The starting design is a 66-residue minibinder that lays its second and third helices against a bacterial exonuclease domain-containing protein. Every structure and binding effect described here is computed rather than measured, so however plausible, each remains a prediction.

The target sequence: MADPVYVALDFETADYQPDSACAVGLAKVRGGEVVDTLYSLIRPPRRRILFTWVHGITWKDVQDSPTFLEFWPQMASFLQGVTHLVTHNAPFDRRVLEACCQANGIALPDLPFVCTLRESRRKLKLPSHKLDAVCRYCGIPLDHHHAGSDAIAAARILMYLQGEPQGGE

The starting binder: RLLANWRRYTPAERAARRAAVRRNAAGGDPRDVEELLEALEESQDDPDPQFIFERALRKHRLLPSQ

Predicted starting complex, target first:
């Protein structure tokens, strides 16, 4: 049996459409360590950006960034040999990835998602399972509102939850 | 194309969601908040935008986690 290779993934979106990715962060985990990271701003298909006041990304920031299609070769290369995708909210990031791929004629990677939000709810008794609350419990540093930091955080939550029953306590 | 478990919200649910966004975004620029509320109304007519926008709002703590 080959050991699993995980890539944690986090998107920021510009509007309410599922194809509106405007930033993406990836963190690769092998052997219980983050071994590589990838981050990019993405130029979304529409100029209207609804969440600037939350994630700080303006049209000016992304207008000269690669589109999802233009960035995809780097993502695809990063995903070679990967067995699982990881997100702190798998239904959201799965749908965003699906929509971006579909809009660009890209074949969606056939990889299962591990949802650290769901795994946290199953394995930990916390008043909140939001990314920052789980990170605080696990002792994981977080620069919240940044897709790169959020992807690394999700990778580290996965590694914490996969430890022994007393791991990280 | 359509999500199998999509549903329309009642007027009361819509009002409650708008009120929650207003409350939770109180620190934001009022014009940005109003644009966000208009987008919430716009997103209700398509299952895919409804799903994505609500998840984005919950991710940013503008709607409760439920």
């Amino acid at each position: 049996m080959a050991d699993p290779v995980y890539v944690a993934l986090d998107f920021e979106t510009a509007d309410y459409q599922p194809d509106s990715a405007c930033a993406v962060g990836l963190a690769k985990v092998r052997g219980g360590e983050v071994v590589d990271t990838l981050y990019s701003l993405i130029r979304p298909p529409r100029r209207r950006i609804l969440f600037t006041w939350v994630h700080g990304i303006t049209w000016k920031d992304v207008q000269d960034s690669p589109t999802f299609l233009e960035f995809w070769p780097q993502m695809a290369s990063f995903l070679q040999g990967v067995t699982h995708l990881v997100t702190h909210n798998a239904p959201f990031d799965r749908r965003v990835l699906e929509a971006c791929c579909q809009a660009n004629g890209i074949a969606l990677p056939d990889l299962p998602f591990v949802c650290t939000l769901r795994e946290s709810r199953r394995k930990l008794k916390l008043p909140s399972h939001k990314l920052d609350a789980v990170c605080r419990y696990c002792g994981i540093p977080l620069d919240h509102h940044h897709a790169g930091s959020d992807a690394i955080a999700a990778a580290r939550i996965l590694m914490y939850l996969q430890g022994e029953p007393q791991g990280g306590e | 194309r359509l999500l199998a478990n999509w549903r329309r919200y009642t007027p009361a649910e819509r009002a409650a969601r708008r009120a929650a966004v207003r409350r939770n975004a109180a620190g934001g620029d009022p014009r940005d908040v109003e644009e966000l509320l208009e987008a919430l109304e716009e997103s209700q007519d398509d299952p895919d935008p409804q799903f994505i926008f609500e998840r984005a709002l919950r991710k940013h703590r503008l709607l409760p986690s439920q």

Helix 2 of the binder runs past the target's Tyr16, Arg48, Leu50 and Trp53. Helix 3 sets Ile52 and Phe53 against a largely hydrophobic surface, while its Lys59 reaches the target's acidic Asp10 and Glu12. Each design below is compared with the baseline, the best sequence up to that point.

## Isoleucine 52 to threonine

Is complex formation favoured or disfavoured by changing the binder's isoleucine 52 to threonine? Strongly disfavoured, the prediction says.

Ile52 sits on helix 3, nestled against the target's Pro18, Phe92 and Arg95. With threonine there, the binder cannot be placed reliably. Threonine keeps the branched shape but is smaller and carries a hydroxyl, so it probably fills this patch poorly and costs more to bury.

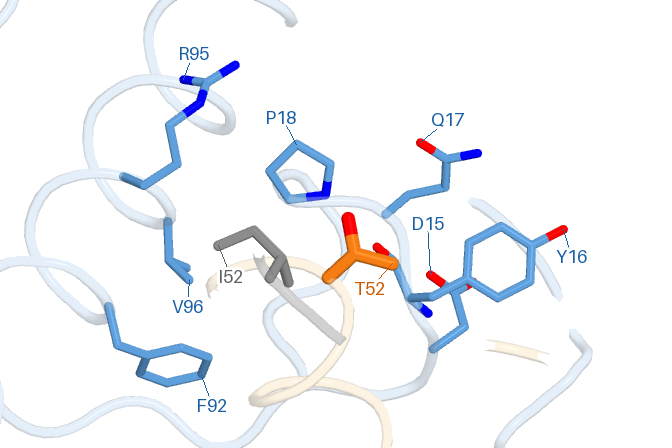
Isoleucine 52 to threonine, laid onto the earlier design's pose, with the old side chain gray, the new one orange and target residues including Pro18, Phe92 and Arg95 blue. In every panel, a dashed line is a polar contact in that particular model; the discussion ignores those that don't recur across predictions.

## Proline 49 to glutamine

Is proline 49 to glutamine a gain or a loss for binding? A predicted gain.

Near the start of helix 3, the binder's Pro49 touches only the target's Tyr16. Glutamine keeps that contact and extends to the neighbouring Gln17, making a hydrogen bond that proline's side chain cannot offer. Elsewhere, binder Phe51 picks up target Phe92, and binder Arg58 gains a backbone hydrogen bond with target Lys130. The added polar reach plausibly helps, and the Gln49 design becomes the baseline.

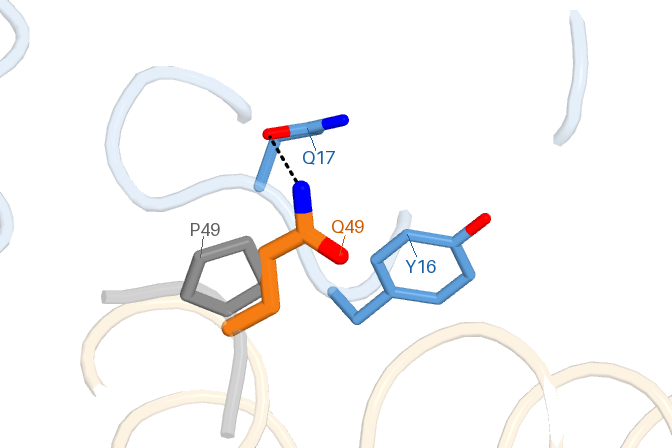
Proline 49 to glutamine, beside the target's Tyr16 and Gln17.

## Aspartate 32 to tyrosine, glutamate 42 to leucine

Will aspartate 32 to tyrosine, together with glutamate 42 to leucine, let the binder engage the target more strongly? No, it is expected to engage far less strongly.

Both positions lie on helix 2. Asp32 rests against the target's Trp53, while Glu42 hydrogen-bonds to target Tyr16 and forms a salt bridge with target Arg48. The variant has no dependable bound structure. Leucine can make neither polar interaction, which makes it a suspect, though this pair alone cannot assign blame.

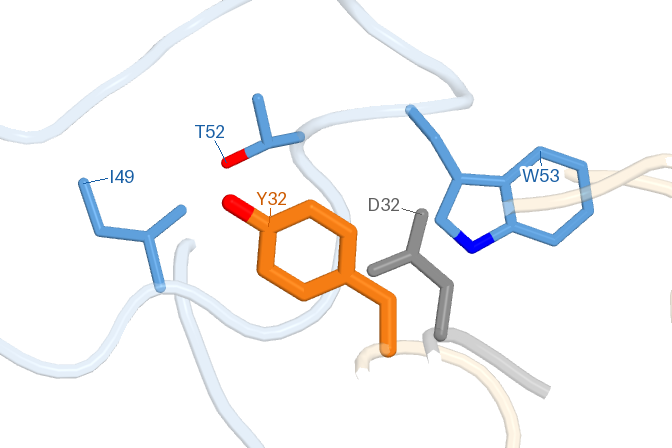
Aspartate 32 to tyrosine, with the target's Ile49, Thr52 and Trp53.

## Glutamate 38 to isoleucine, phenylalanine 53 to valine

Which way does affinity shift with glutamate 38 to isoleucine and phenylalanine 53 to valine? Downward, with a large predicted drop.

The binder's Glu38, on helix 2, only grazes target Arg48, but its Phe53 lies against the target's Tyr16, Leu50 and Phe51. No convincing complex emerges after the change. Valine is probably too short to span that surface, although the two substitutions are not separated here.

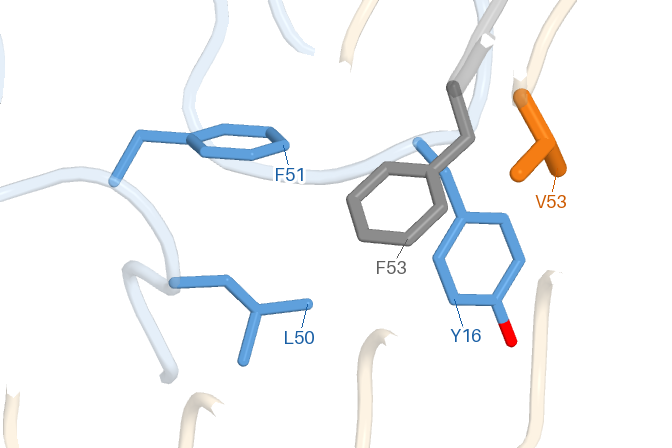
Phenylalanine 53 to valine, facing the target's Tyr16, Leu50 and Phe51.

## Leucine 36 to valine, serine 65 to glutamate

Would leucine 36 to valine plus serine 65 to glutamate make a stronger or a weaker candidate for binding? Stronger, as modelled.

On helix 2, Leu36 touches the target's Leu50, Phe51 and Trp53, and the smaller valine keeps only Leu50. In the binder's tail, Ser65 scarcely reaches target Lys130, whereas glutamate settles against it. A negative charge near that lysine may outweigh the lost hydrophobic contact, but neither substitution can be credited alone. Both pass into the baseline, joining Gln49.

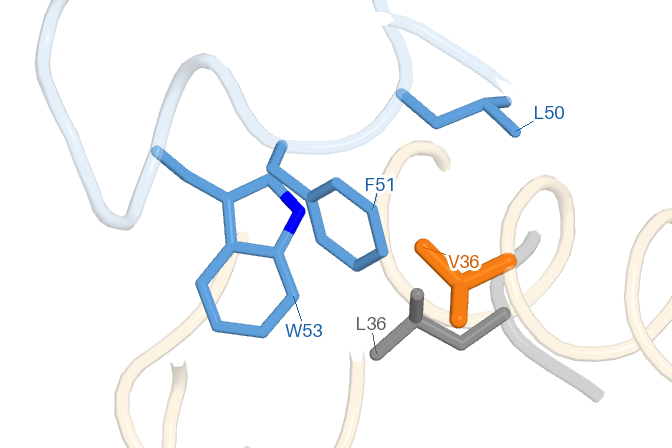
Leucine 36 to valine, near the target's Leu50, Phe51 and Trp53.

## Glutamine 49 to tyrosine

Does glutamine 49 to tyrosine favour or disfavour the complex? It is predicted to disfavour it heavily.

The binder's Gln49 lies along target Tyr16 and Gln17, hydrogen-bonding to the latter. Tyrosine leaves the binder's position uncertain. Since both proline and glutamine are accommodated here, the likely trouble is the bulk of a rigid aromatic ring.

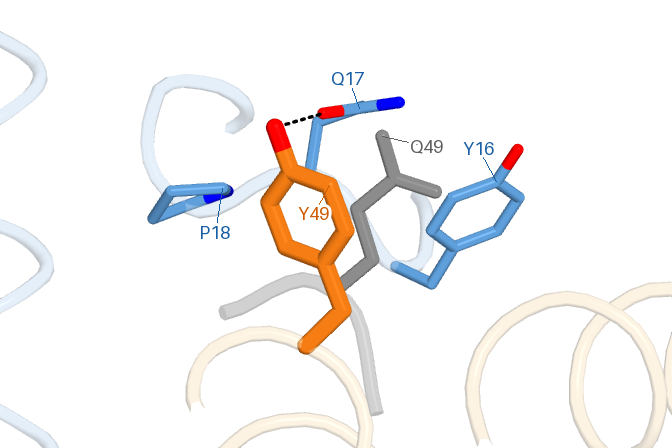
Glutamine 49 to tyrosine, with the target's Tyr16, Gln17 and Pro18.

## Aspartate 32 to isoleucine, leucine 62 to tyrosine

Does binding gain or lose from aspartate 32 to isoleucine combined with leucine 62 to tyrosine? The computed result is a large loss.

The binder's Asp32 and Leu62 both lean on target Trp53, and Leu62, in the loop after helix 3, also meets target Phe51. The variant yields no trustworthy arrangement to inspect. Tyrosine might crowd those aromatic rings, isoleucine might sit badly in helix 2, or both.

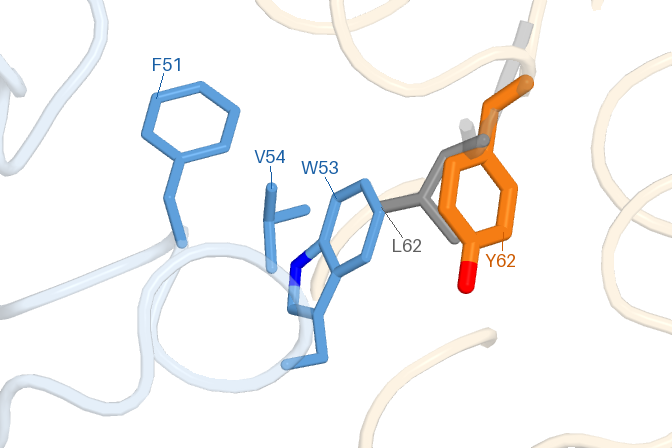
Leucine 62 to tyrosine, beside the target's Phe51, Trp53 and Val54.

## Isoleucine 52 to proline

Will isoleucine 52 to proline give the binder a firmer hold? No, the predicted hold is much weaker.

In this baseline, Ile52 contacts the target's Tyr16, Pro18, Phe92 and Arg95. With proline, the binder finds no settled placement. Proline lacks the backbone hydrogen that helical bonding needs and may distort helix 3. Like threonine, it also removes some of the hydrophobic bulk this spot seems to require.

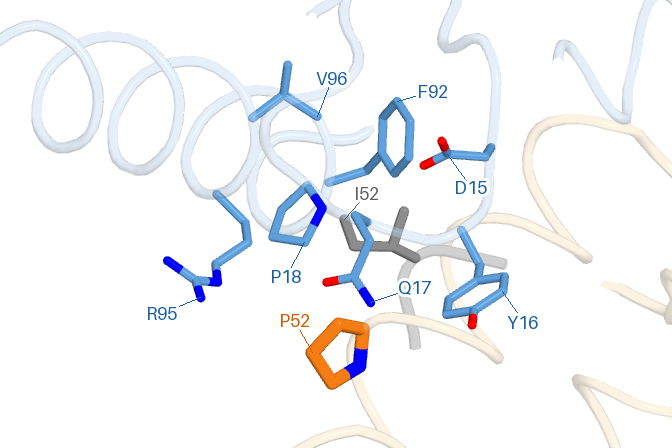
Isoleucine 52 to proline, among the target's Tyr16, Pro18, Phe92 and Arg95.

## Valine 36 and phenylalanine 53 to tryptophan

In which direction do valine 36 to tryptophan and phenylalanine 53 to tryptophan move affinity? Steeply downward, by prediction.

The binder's Val36 and Phe53 share a partner in target Leu50, and Phe53 also touches target Tyr16 and Phe51. The double variant cannot be docked with confidence. Two large indole rings converging on one patch may overfill it, though either could be harmful alone.

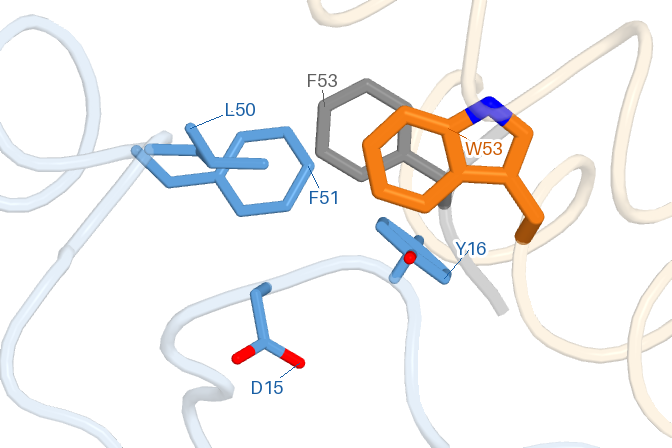
Phenylalanine 53 to tryptophan, with the target's Asp15, Tyr16, Leu50 and Phe51.

## Aspartate 32 to valine

Is the binder a stronger or a weaker candidate with aspartate 32 to valine? Far weaker, according to the prediction.

Asp32 touches target Trp53, so a hydrophobic replacement sounds reasonable, yet valine gives no reliable binding mode. That contact does not explain so large an effect. Valine branches right next to the backbone, and this shape may be awkward at this point in helix 2.

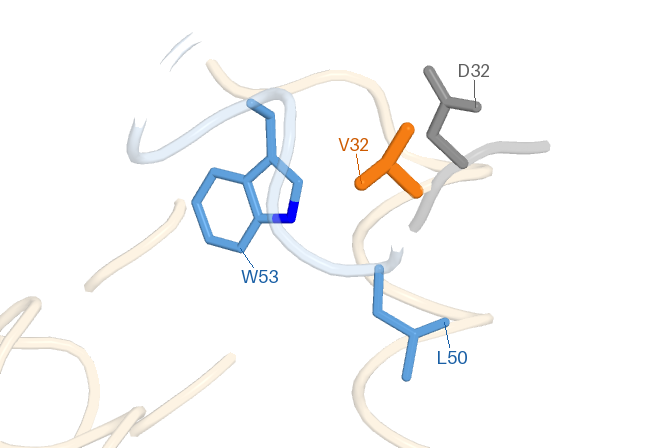
Aspartate 32 to valine, near the target's Leu50 and Trp53.

## Aspartate 32 to tyrosine

Is complex formation favoured or disfavoured by aspartate 32 to tyrosine on its own? Neither; predicted formation is about the same.

Tyrosine keeps the contact with target Trp53 and adds the adjacent Thr52, to no clear benefit, so the baseline retains Asp32. The position apparently does not need a negative charge. This also points toward Leu42 as the problem in the earlier pairing, with the caveat that the baseline has since changed.

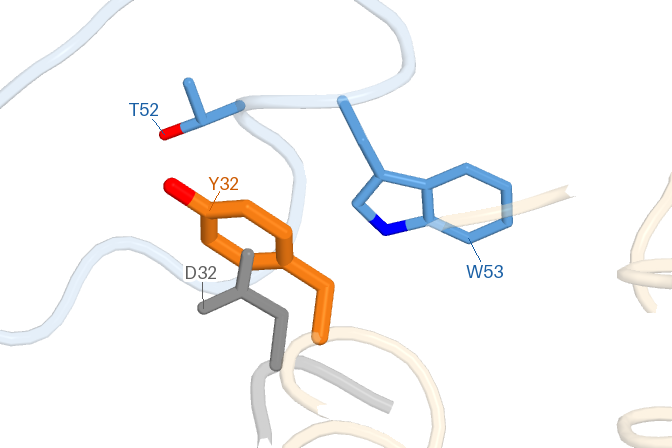
Aspartate 32 to tyrosine, beside the target's Thr52 and Trp53.

## Glutamate 42 and serine 43 to tyrosine

Are glutamate 42 to tyrosine and serine 43 to tyrosine, taken together, a gain or a loss for binding? A severe loss is predicted.

These helix 2 neighbours both touch target Tyr16, and Glu42 hydrogen-bonds to it. With two tyrosines, the bound arrangement is unresolved. Losing the carboxylate could matter, as could forcing a ring into the space of a small serine.

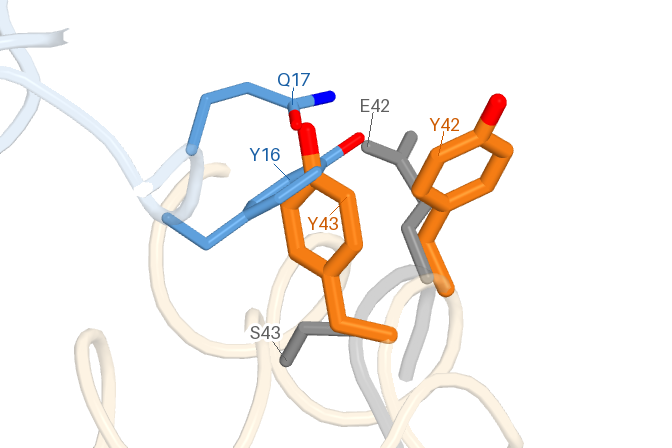
Glutamate 42 to tyrosine and serine 43 to tyrosine, laid onto the earlier design's pose, with the target's Tyr16 and Gln17.

## Phenylalanine 53 to isoleucine

Will phenylalanine 53 to isoleucine let the binder engage more strongly? No, much less strongly in the modelled complex.

Phenylalanine bridges the target's Tyr16, Leu50 and Phe51, while isoleucine reaches only Tyr16. Other contacts shift too. Binder Ala39 leaves target Leu50, binder Glu42 loses its hydrogen bond to target Tyr16, and binder Asp32 trades target Trp53 for a salt bridge with Arg48.

New contacts from binder Val33 to target Trp53 and binder His60 to target Glu12 do not compensate. Being hydrophobic seems insufficient at position 53, where the reach and flat shape of the phenyl ring probably matter.

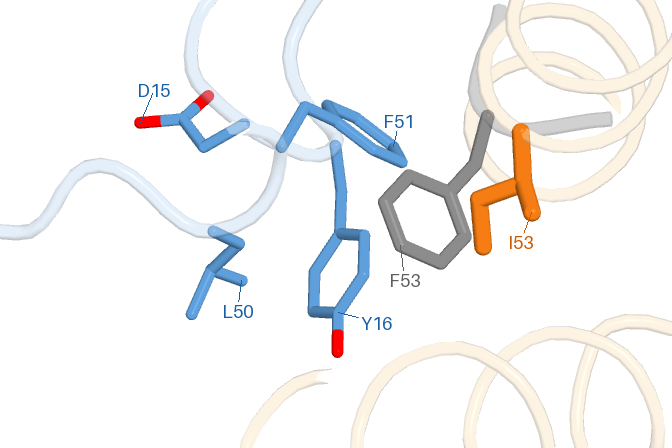
Phenylalanine 53 to isoleucine, facing the target's Tyr16, Leu50 and Phe51.

## Glutamate 65 to aspartate

Which way does glutamate 65 to aspartate push affinity? Neither way; it is expected to stay roughly level.

The shorter acid in the binder's tail still touches target Lys130 and now forms a salt bridge with it. Ion pairs on a flexible tail often earn little, because water competes for both charges, which may explain the tie. Glu65 stays in the baseline.

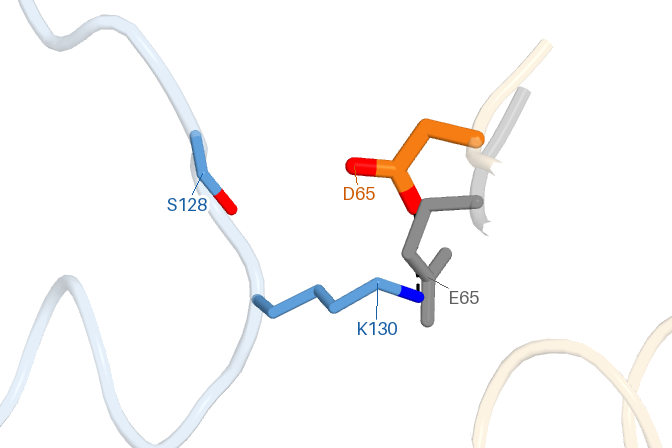
Glutamate 65 to aspartate, with the target's Ser128 and Lys130.

## Leucine 2 to alanine, phenylalanine 51 to tryptophan

Would changing the binder's leucine 2 to alanine and its phenylalanine 51 to tryptophan make a stronger or a weaker candidate? A much weaker one, as computed.

Leu2 only brushes target Arg95, and alanine makes no lasting contact. On helix 3, binder Phe51 lies against target Pro91 and Phe92; tryptophan keeps Pro91 but exchanges Phe92 for Arg95. Binder Val36 also loses target Leu50, and binder Leu62 loses target Phe51. The larger ring may nudge the binder out of position, though a contribution from Ala2 cannot be excluded.

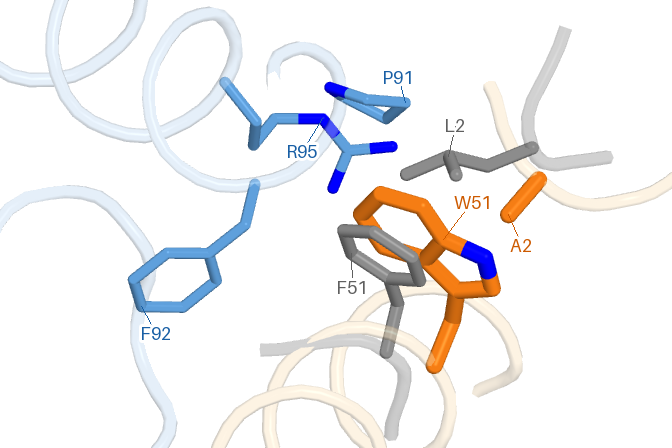
Phenylalanine 51 to tryptophan and leucine 2 to alanine, with the target's Pro91, Phe92 and Arg95.

## Arginine 55 to serine

Does arginine 55 to serine favour or disfavour complex formation? It is predicted to favour it greatly.

On helix 3, Arg55 hydrogen-bonds to target Asn89 and touches target Phe92. Serine keeps only the Phe92 contact, and binder Val36 slips off target Leu50. The gains appear in the tail, where binder Glu65 forms a salt bridge with target Arg121 and rests against target Ser128, hydrogen-bonding to it.

The local contacts do not explain the improvement. Perhaps removing a long, positively charged side chain relieves crowding or repulsion and lets the tail settle. Ser55 joins the baseline.

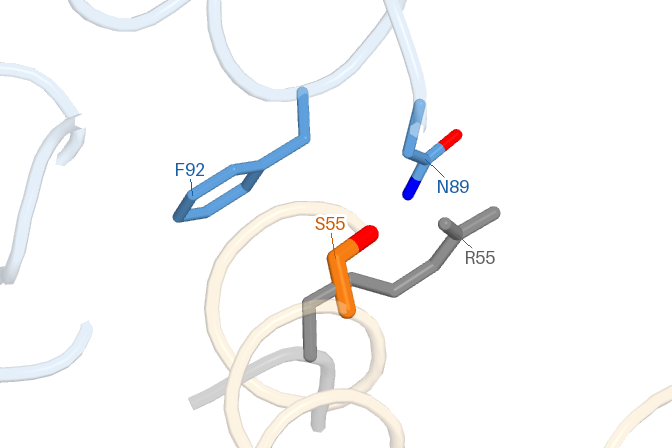
Arginine 55 to serine, beside the target's Asn89 and Phe92.

## Glutamine 49 to methionine, lysine 59 to aspartate

Is glutamine 49 to methionine with lysine 59 to aspartate a gain or a loss for binding? A large predicted loss.

The binder's Lys59 forms salt bridges with target Asp10 and Glu12 and hydrogen-bonds to the backbone of Phe11 between them. Aspartate would bring a negative charge toward those acids, while methionine would forfeit Gln49's hydrogen bond to target Gln17. No credible complex results. Charge repulsion is a likely cause, but it is not tested alone.

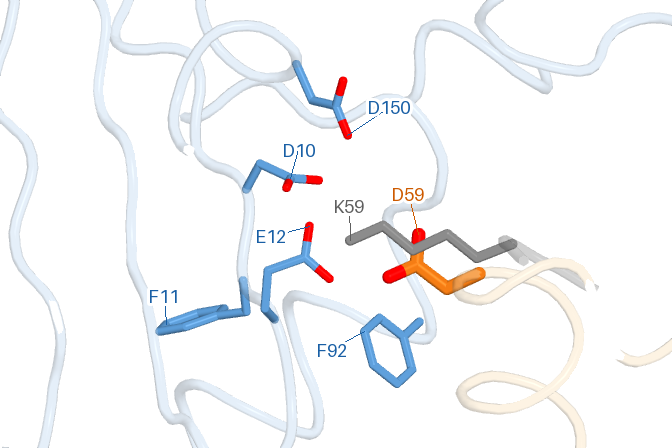
Lysine 59 to aspartate, near the target's Asp10, Phe11, Glu12 and Asp150.

## Arginine 58 to glutamate

Will arginine 58 to glutamate let the binder grip the target more strongly? No, less strongly, the prediction suggests.

Arg58, on helix 3, makes only glancing contact with target Lys130. The glutamate variant has a backbone hydrogen bond to that lysine but no salt bridge, and binder Val36 regains target Leu50. However, binder Glu65 loses its close fit against target Ser128 and its hydrogen bond to the backbone of target His129. A second acid nearby may unsettle the tail, and Arg58 is kept.

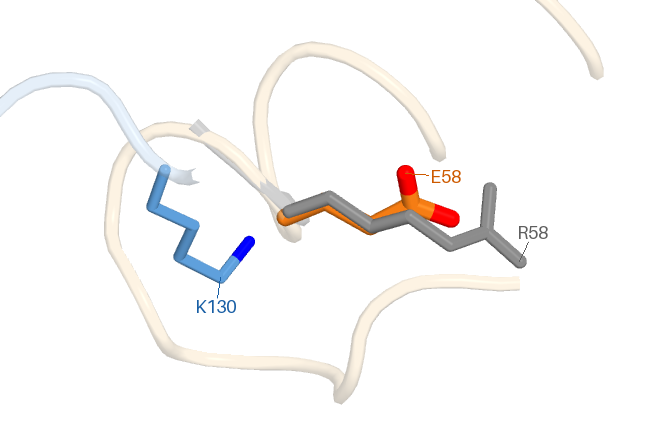
Arginine 58 to glutamate, with the target's Lys130.

## What this target wants

The best design overall carries leucine 36 to valine, proline 49 to glutamine, arginine 55 to serine and serine 65 to glutamate. Its predicted binding is far better than that of the start, and its interface is modelled with confidence.

Its sequence: RLLANWRRYTPAERAARRAAVRRNAAGGDPRDVEEVLEALEESQDDPDQQFIFESALRKHRLLPEQ

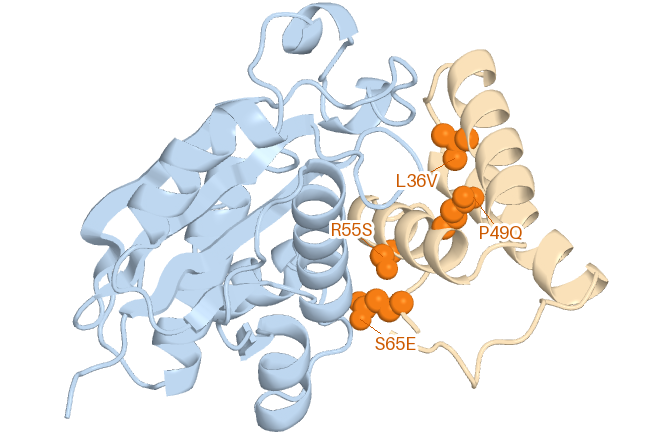
The whole final complex, with the target pale blue, the binder pale orange and the side chains that differ from the start as orange spheres.

The predictions favour a closely fitted hydrophobic centre on helix 3: Ile52 against the target's Tyr16, Pro18, Phe92 and Arg95, and Phe53 across the target's Tyr16, Leu50 and Phe51. Beside that centre, they prefer a slender hydrogen-bonding glutamine at binder position 49 and a small serine over arginine at 55.

Around it, they favour complementary charges: binder Lys59 at target Asp10 and Glu12, binder Glu42 at target Arg48 and Tyr16, and an acid at binder position 65 near target Lys130 and Arg121. These preferences rest mostly on paired substitutions and are less certain, as is the case for the binder's Val36 and Phe51.

The predictions argue against shortening the binder's side chains at 52 or 53, or placing tyrosine at 49, glutamate at 58 or valine at 32, where aspartate and tyrosine both serve. Added aromatic bulk improves none of these designs, so the target appears to reward side chains that fit the available space and meet a suitable polar partner.